Antibody design against a bacterial DUF4242 domain-containing protein

Target sequence: MHRYMVVRTFPAGALAGLDAAGKKAVNKCNSTHNVKWVYSYANADKTKTFCIYEGPNEQAIRDAAASNKIPVDDIIEIPVVLKPK

Starting antibody Fv, numbered sequentially along its heavy (H:) and light (L:) chains, with target residues left unprefixed: VH: DVQLQESGPSLVKPSQTLSLTCSVTGDSDGYNVWSWIRKFPGNRLEYMGYVNMLGIIYYNPSLKSRISITRDTSKNQYYLDLNSVTTEDTATYYCANNNGAYWGQGTLVTVSA VL: DIVLTQSPATLSVTPGNSVSLSCRASQSVDYIVHWYQQKSHESPRLLIKFASRRASGIPSRFSGSGSGTDFTLSINSVETEDFGMYFCQQDSPYYTTFGGGTKLEIK

Computed backbone of the complex, before any changes:
């Protein structure tokens, strides 16, 4: 299992309907690809997201995104954690 | 498994709105994208649009001024409205999941005066 | 937007022979192409997802290949049950379309 950051761009308002049911469905879909959504950061209007995933390889991350119909701008493997302390 | 069932009128008059419902039953977890597709006489398929569980919606640009896709997640139902229909909208209408692993049986809608 | 061109429009084949069906995209769709079979009076049946992955329960005589703009569905040793329509679909976010179809018929 490896850690990836996925960069995504959305039209304005695209994520307004995201709710608990939608998150559950995304997590279930991701699990069929052996992919785990850990958390995301987004800009204020949620048109740009930076999402942290765990998965077996980059292809699994792409397949999960395709199955969910969400965009991918870039996938970057990020195995190193840099802490301030 | 997942079962999809289209329901709605089989006959619609020109200029009216065609309204269809897709009811989803069974183990639908993990299937996030719900689509409407139609097959015209002559075996041409047209992708009409989808809604995913994030609330993202796509409409085919050729239909964009006339189409609305909505959902009720509490009923696990997905709705298609197509406004201002003409006889050229006569087709078999399907709902399907992402990647098309499951399709409804289809419902023939005839647009006729 | 993205146009998928399927060729040939009709393909006549004797059972037992092998065929290849083409789907060409007007711009790159990466690997996100699916193939469907539709027989008369039936709903479409998913054959291949993500260009090359057979769907569950699909016989091994069906295979898919390609990426970018050019995609191929291959059927080795066509059986009588294989006759019908074949469609490709590109399935990218915000730009989902079907090809015009290829009719596979008995020669």
């Amino acid at each position: 299992m490896h850690r990836y950051m996925v960069v995504r761009t959305f039209p304005a308002g695209a994520l307004a309907g995201l709710d608990a049911a939608g998150k559950k469905a995304v997590n279930k879909c991701n699990s069929t690809h052996n992919v785990k959504w850990v958390y995301s950061y987004a800009n204020a209007d949620k048109t740009k997201t930076f999402c942290i995933y765990e998965g077996p390889n980059e292809q699994a991350i792409r397949d999960a995104a395709a199955s969910n119909k969400i965009p991918v701008d870039d996938i970057i493997e990020i195995p190193v954690v840099l802490k301030p302390k | 498994d997942v079962q999809l069932q289209e329901s709605g009128p089989s006959l619609v008059k020109p200029s009216q709105t065609l309204s269809l419902t897709c009811s989803v039953t069974g183990d639908s977890d993990g299937y996030n994208v719900w689509s409407w597709i139609r097959k015209f006489p002559g075996n041409r398929l047209e992708y009409m649009g989808y809604v995913n569980m994030l609330g993202i919606i796509y409409y085919n640009p050729s239909l964009k001024s006339r189409i609305s896709i909505t959902r009720d997640t509490s009923k696990n139902q997905y709705y298609l409205d197509l406004n201002s229909v003409t006889t050229e909208d006569t087709a078999t209408y399907y709902c399907a999941n992402n990647n098309g692993a499951y399709w409804g049986q289809g419902t023939l809608v005839t647009v006729s005066a | 937007d993205i146009v998928l061109t399927q060729s040939p429009a009709t393909l006549s084949v004797t059972p037992g022979n092998s065929v290849s069906l083409s789907c060409r995209a007007s711009q790159s769709v990466d690997y996100i192409v699916h193939w469907y079979q539709q027989k008369s009076h039936e709903s479409p049946r998913l054959l291949i997802k993500f260009a090359s992955r057979r769907a569950s329960g699909i016989p091994s005589r069906f295979s898919g290949s390609g990426s970018g703009t050019d995609f191929t569905l291959s059927i080795n040793s066509v059986e009588t049950e294989d006759f019908g329509m074949y469609f490709c679909q590109q399935d990218s976010p915000y730009y989902t379309t079907f090809g015009g179809g290829t009719k596979l018929e008995i020669k």

All structures and outcomes here are computed predictions, with no laboratory measurement behind them.

1. How do H:Tyr31→Arg/H:Ile56→Leu affect recognition of the target? In the parent, the best design so far, H:Tyr31 has no stable contact and H:Ile56 rests against Phe10 and Ala14. Predicted recognition is essentially the same, so the parent stays. Arginine finds no partner, and leucine covers the same hydrophobic patch, as might be expected of an isomer.

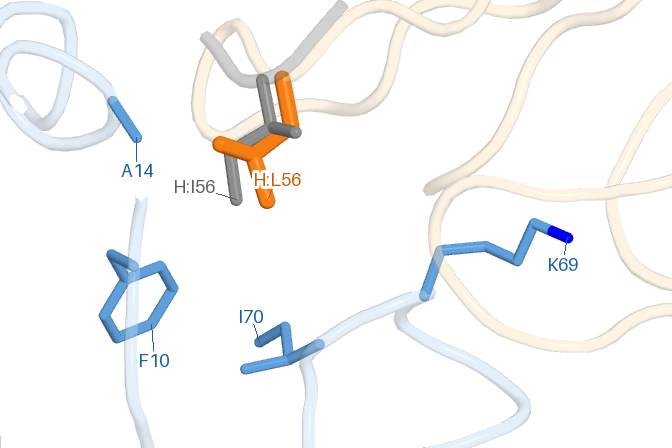
H:Ile56→Leu near Phe10, Ala14, Lys69 and Ile70, with the old side chain gray, the new one orange and target residues blue. Only one of the repeated predictions is pictured each time, with dashes for its possible hydrogen bonds; the description keeps to bonds found in a majority of the models.

2. Is H:Asn99→Tyr worth pursuing for binding? This CDR-H3 asparagine only grazes Ser67. Not on its own: predicted binding is about unchanged, and the parent is kept. The larger ring also just brushes Ser67, apparently adding little.

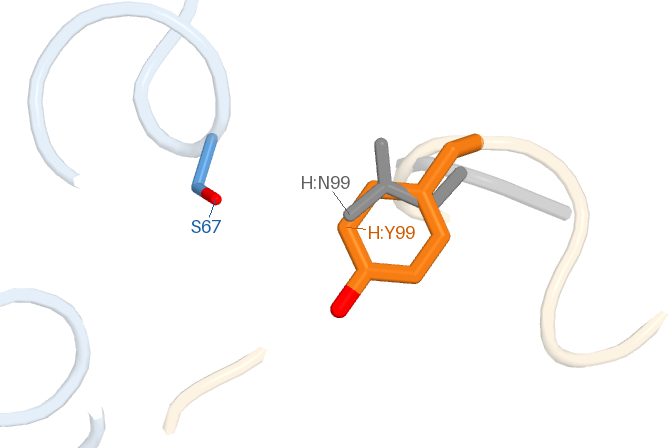
H:Asn99→Tyr beside Ser67.

3. Does L:Arg53→Ile strengthen or weaken the complex? The CDR-L2 arginine forms a salt bridge with Asp63. The mutation is predicted to weaken it and is dropped. Isoleucine makes no lasting contact, and a backbone hydrogen bond between H:Leu54 and Leu18 also disappears. Removing the positive charge beside an acidic residue is the likely cost.

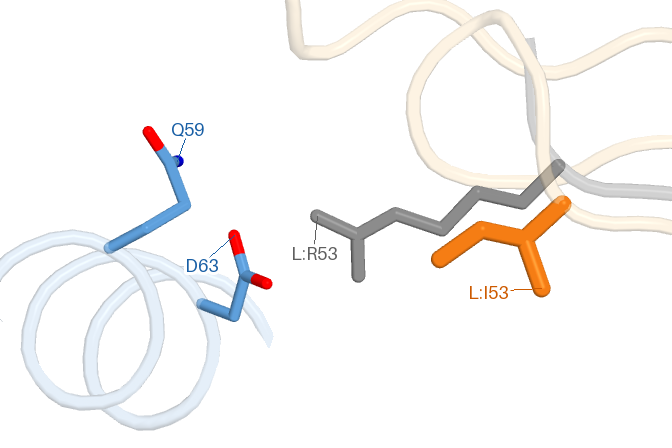
L:Arg53→Ile with Gln59 and Asp63.

4. Does H:Tyr50→His/L:Ile32→Trp bring a gain in affinity? H:Tyr50 lies against Lys69, and L:Ile32 against Ala66. No, predicted affinity falls, and the parent stands. Both replacements keep their partners, but the antibody shifts, gaining an H:Asp29 salt bridge to Lys28 while H:Asn32 and H:Asn52 lose hydrogen bonds to Asn68. The bulky tryptophan may force this move, though histidine could also be responsible.

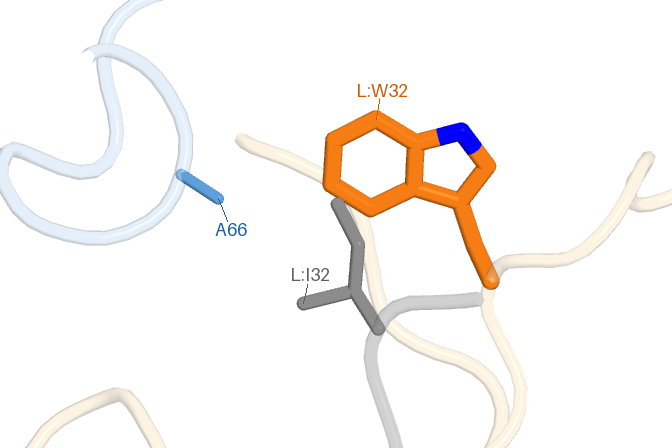
L:Ile32→Trp beside Ala66.

5. What binding outcome is expected from L:Asp91→Glu? This CDR-L3 aspartate holds Lys69 through packing, a salt bridge and a backbone hydrogen bond. Binding is likely impaired relative to the parent, which is retained. Glutamate makes only glancing contact with Ala66 and Lys69. The charge is conserved, but the extra methylene probably puts it out of position.

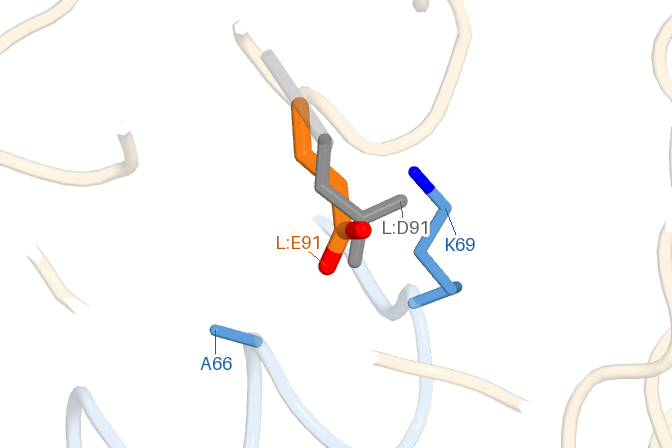
L:Asp91→Glu with Ala66 and Lys69.

6. How does H:Leu54→Ile/L:Tyr94→His look for binding? H:Leu54 nestles among Leu18, Val26 and Ile70 and bonds to the Leu18 backbone, while L:Tyr94 lies on Pro11 and Pro71. Poor: predicted binding deteriorates, and both mutations are discarded. Isoleucine touches Phe10 and Leu18 but loses Val26, Ile70 and the hydrogen bond, and histidine leaves the prolines. A side chain that branches close to the backbone may fill this pocket badly, though the two effects cannot be separated.

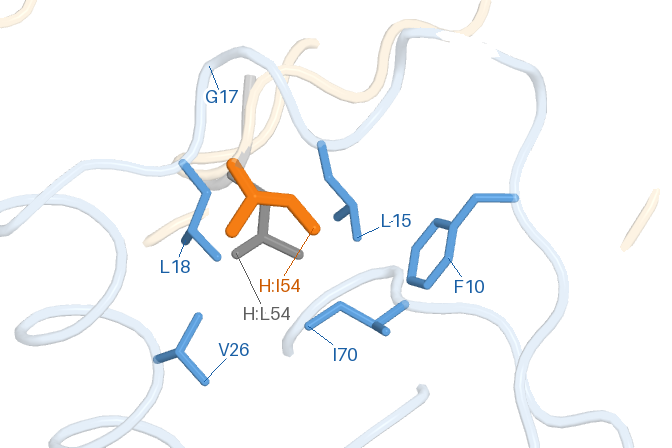
H:Leu54→Ile among Phe10, Leu15, Gly17, Leu18, Val26 and Ile70.

7. What do H:Tyr50→Asn/L:Arg53→Tyr/L:Tyr94→Lys do to recognition? The original residues meet Lys69, Asp63 and the Pro11–Pro71 pair, respectively. Predicted recognition suffers greatly, so the parent remains. H:Asn50 still touches Lys69, but both new light-chain residues lose contact, and backbone hydrogen bonds to Leu18 and Lys69 vanish elsewhere. The missing Asp63 salt bridge plausibly contributes, as in design 3, with other losses adding to it.

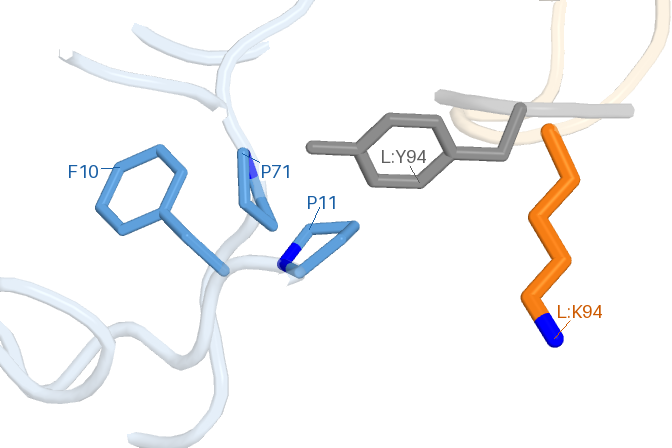
L:Tyr94→Lys near Phe10, Pro11 and Pro71.

8. Is L:Phe50→Asn/L:Arg53→Tyr worth taking further? In CDR-L2, the phenylalanine leans on Ala66 and the arginine pairs with Asp63. No, it is predicted to bind worse and is set aside. Neither replacement engages the target, L:Tyr31 loses its hydrogen bonds to Asp63, and L:Ile32 comes off Ala66. Giving up both a nonpolar face and a charge seems to loosen the hold on this helix.

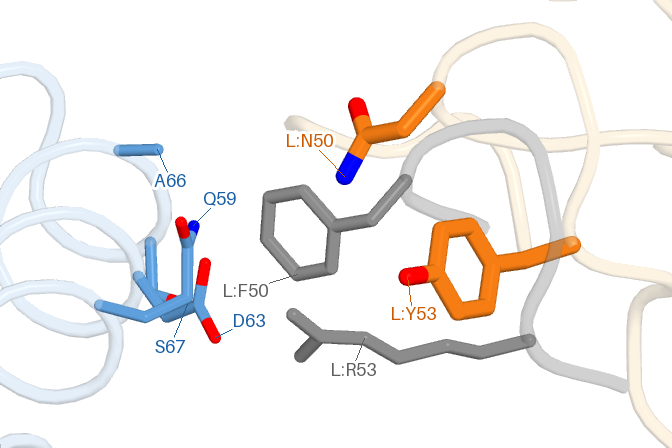
L:Phe50→Asn/L:Arg53→Tyr facing Gln59, Asp63, Ala66 and Ser67.

9. Does H:Tyr31→Arg/H:Asn99→Tyr/L:Tyr31→Ser make the complex stronger or weaker? H:Tyr31 has no regular partner, H:Asn99 skims Ser67, and L:Tyr31 hydrogen-bonds to Gln59 and Asp63. The modelled complex is stronger, and this design becomes the parent. H:Arg31 remains free, H:Tyr99 now settles on Ser67, and L:Ser31 scarcely reaches Gln59. L:Phe50 gains His33 and Asp63, while H:Leu54 loses its bond to the Leu18 backbone. Both heavy-chain mutations appeared in earlier neutral designs, so the small serine may allow a better overall fit, but it is never tested alone.

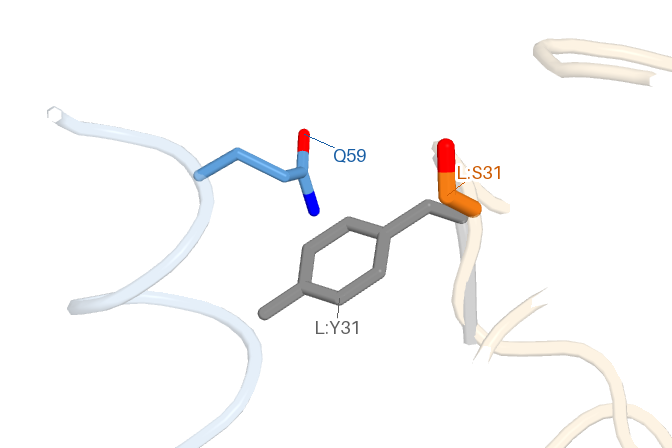
L:Tyr31→Ser near Gln59, with the old binder overlaid on the new pose.

10. Is H:Asn32→Arg a gain-of-affinity mutation? This CDR-H1 asparagine sits against Asn68 and hydrogen-bonds to it. Yes, predicted affinity improves, and the mutation is carried forward. The arginine has no stable contact of its own, so the benefit appears indirect. Its neighbours H:Asp29 and H:Arg31 gain salt bridges to Lys28 and Asp19, perhaps because the loop resettles, although L:Arg53 loses a hydrogen bond to His33.

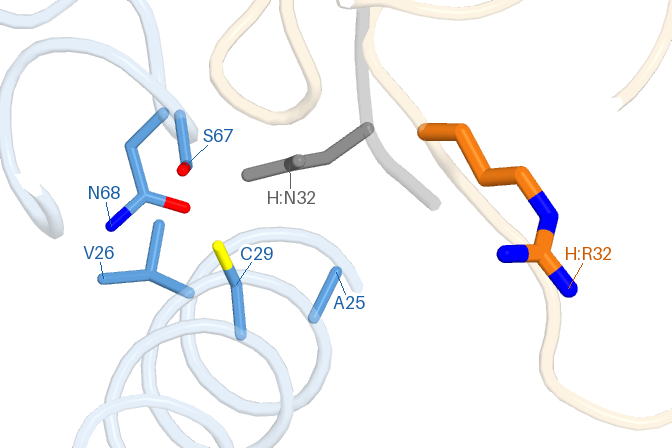
H:Asn32→Arg near Ala25, Val26, Cys29, Ser67 and Asn68.

11. How should H:Leu54→Phe/H:Ile56→Leu compare with the parent? In CDR-H2, H:Leu54 now contacts Leu18, Gly22, Val26 and Ile70, and H:Ile56 covers Phe10 and Ala14. Binding is likely improved, making this the new parent. Phenylalanine trades Gly22 for Leu15, leucine keeps the same partners, and distant L:Asp30 gains a salt bridge to Arg62 and a backbone hydrogen bond to Gln59. Since H:Leu56 was part of neutral design 1, fuller packing by the aromatic ring is a plausible, though unisolated, cause.

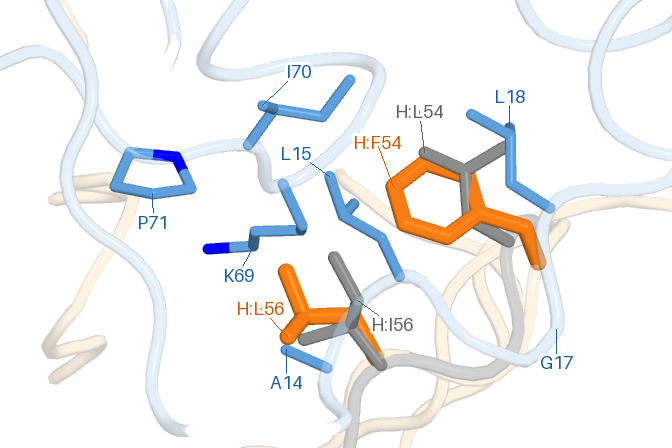
H:Leu54→Phe/H:Ile56→Leu with Ala14, Leu15, Gly17, Leu18, Lys69, Ile70 and Pro71.

12. What is the binding outlook for H:Asp29→Val/H:Gly30→Ser/L:Asp30→Ser? H:Asp29 pairs with Lys28, H:Gly30 has no steady contact, and L:Asp30 engages Arg62 and Gln59. Unfavorable: predicted binding declines, and the parent is unchanged. Valine loses Lys28, H:Ser30 merely brushes Ala25, and L:Ser30 keeps only the backbone bond to Gln59. H:Arg31 also releases Asp19 and Ala21. The lost charge pairs probably explain the decline, though no single one can be blamed.

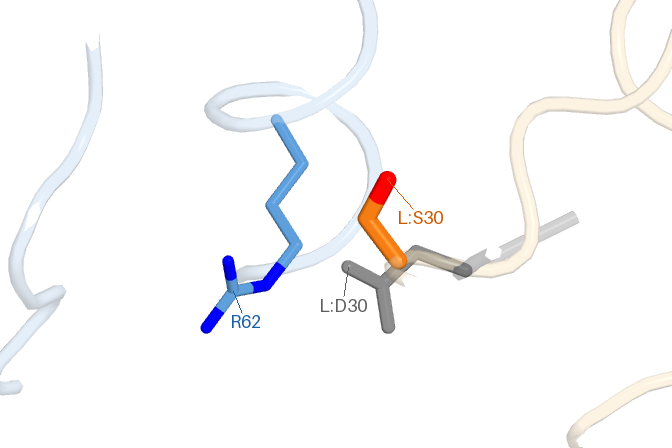
L:Asp30→Ser beside Arg62.

13. How does recognition respond to H:Val33→Glu/H:Leu56→Tyr? The valine is tucked against Asn68 and Lys69, and the leucine against Phe10 and Ala14. Predicted recognition drops sharply, and neither mutation is kept. Glutamate holds no contact despite the nearby lysine, and tyrosine exchanges Phe10 for Pro11. H:Asn52 loses its bond to the Asn68 backbone, and Asp19 switches from H:Arg31 to H:Arg32. A charge at a snug nonpolar position may be costly, as may the bulkier ring.

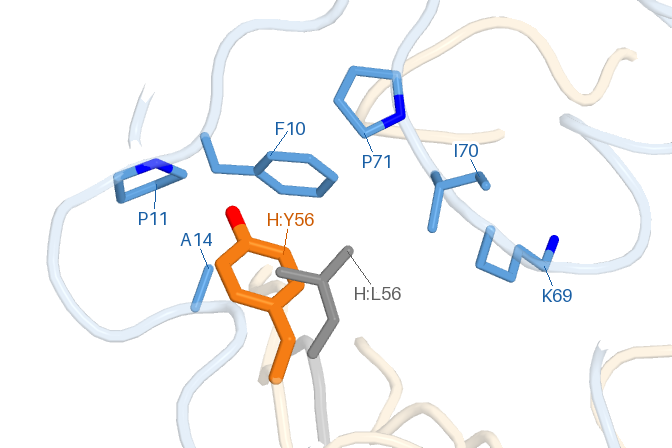
H:Leu56→Tyr among Phe10, Pro11, Ala14, Lys69, Ile70 and Pro71.

14. Does L:Arg53→Lys/L:Asp91→Tyr/L:Tyr94→Leu merit pursuing? L:Arg53 bonds to His33 and Asp63, L:Asp91 pairs with Lys69, and L:Tyr94 rests on Pro71. Not for binding, which is predicted to be about the same, so the parent stays. Lysine only just reaches Asp63, leucine loses contact, and L:Tyr91 lies against Ala66 and Lys69. That packing may replace the salt bridge in a way glutamate could not, and lysine at least preserves the positive charge near Asp63.

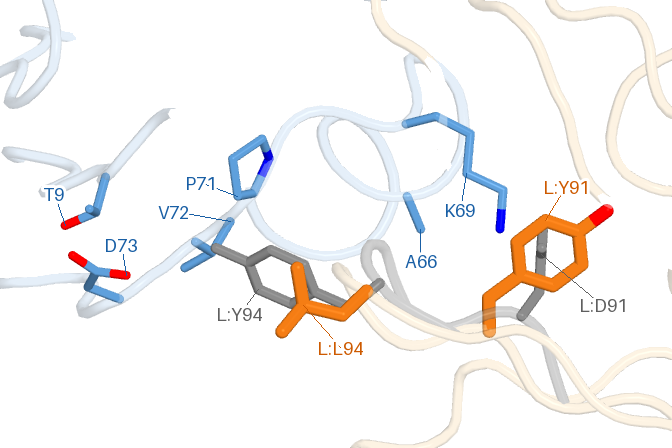
L:Tyr94→Leu/L:Asp91→Tyr with Thr9, Ala66, Lys69, Pro71, Val72 and Asp73.

15. Do H:Asp29→Arg/H:Arg31→Ile/H:Asn52→Gln tighten or loosen the complex? H:Asp29 pairs with Lys28, H:Arg31 meets Asp19 and Ala21, and H:Asn52 bonds to the Asn68 backbone. The predicted complex is far weaker, and the design is rejected. Glutamine keeps that bond and adds contact with Lys69, but both CDR-H1 replacements disengage. H:Arg32 moves onto Ala25, Cys29 and Ser67, while H:Asn98 loses its bonds to the Ala66 and Ser67 backbone. Broken salt bridges and a positive charge near Lys28 are likely contributors.

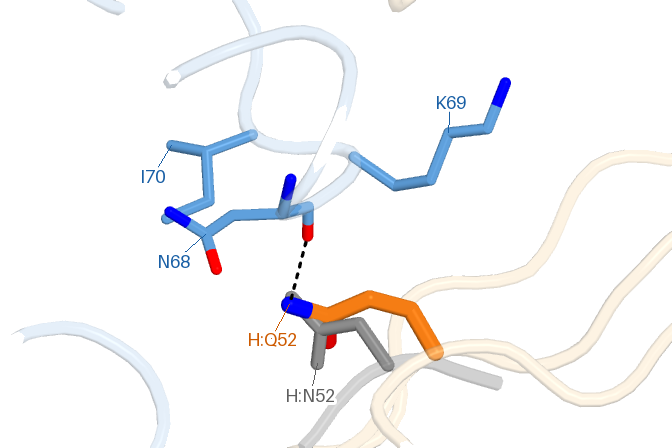
H:Asn52→Gln with Asn68, Lys69 and Ile70.

The best overall is design 11, which carries H:Tyr31→Arg/H:Asn32→Arg/H:Leu54→Phe/H:Ile56→Leu/H:Asn99→Tyr/L:Tyr31→Ser. It is predicted to bind far better than the starting antibody, with a confidently modelled interface.

Its sequence is: VH: DVQLQESGPSLVKPSQTLSLTCSVTGDSDGRRVWSWIRKFPGNRLEYMGYVNMFGLIYYNPSLKSRISITRDTSKNQYYLDLNSVTTEDTATYYCANNYGAYWGQGTLVTVSA VL: DIVLTQSPATLSVTPGNSVSLSCRASQSVDSIVHWYQQKSHESPRLLIKFASRRASGIPSRFSGSGSGTDFTLSINSVETEDFGMYFCQQDSPYYTTFGGGTKLEIK

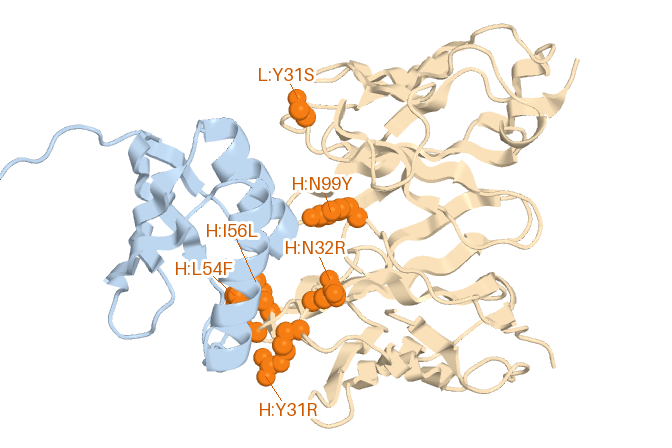
The final complex, with the target pale blue, the binder pale orange and side chains that differ from the start as orange spheres.

The predictions favor a hydrophobic CDR-H2, with phenylalanine at H:54 among Leu15, Leu18, Val26 and Ile70, and leucine or isoleucine at H:56 over Phe10 and Ala14. Around Ala66 to Lys69, they favor keeping H:Val33, H:Tyr50 and L:Ile32 for packing and H:Asn52 and H:Asn98 for hydrogen bonds to the backbone. Aspartate at L:91 suits Lys69, and tyrosine is tolerated there in combination.

Elsewhere they favor complementary charges: acids at H:29 and L:30 for Lys28 and Arg62, and bases at H:31 and L:53 for Asp19 and Asp63. Arginine at H:32 appears to help indirectly, and the best design also has a small L:31 and aromatic rings at L:50 and H:99.

The predictions argue most clearly against isoleucine at L:53 and glutamate at L:91. On the weaker evidence of combined mutations, they also discourage removing the other charges around the interface, a charge at H:33, isoleucine at H:54, and large rings at L:32 or H:56.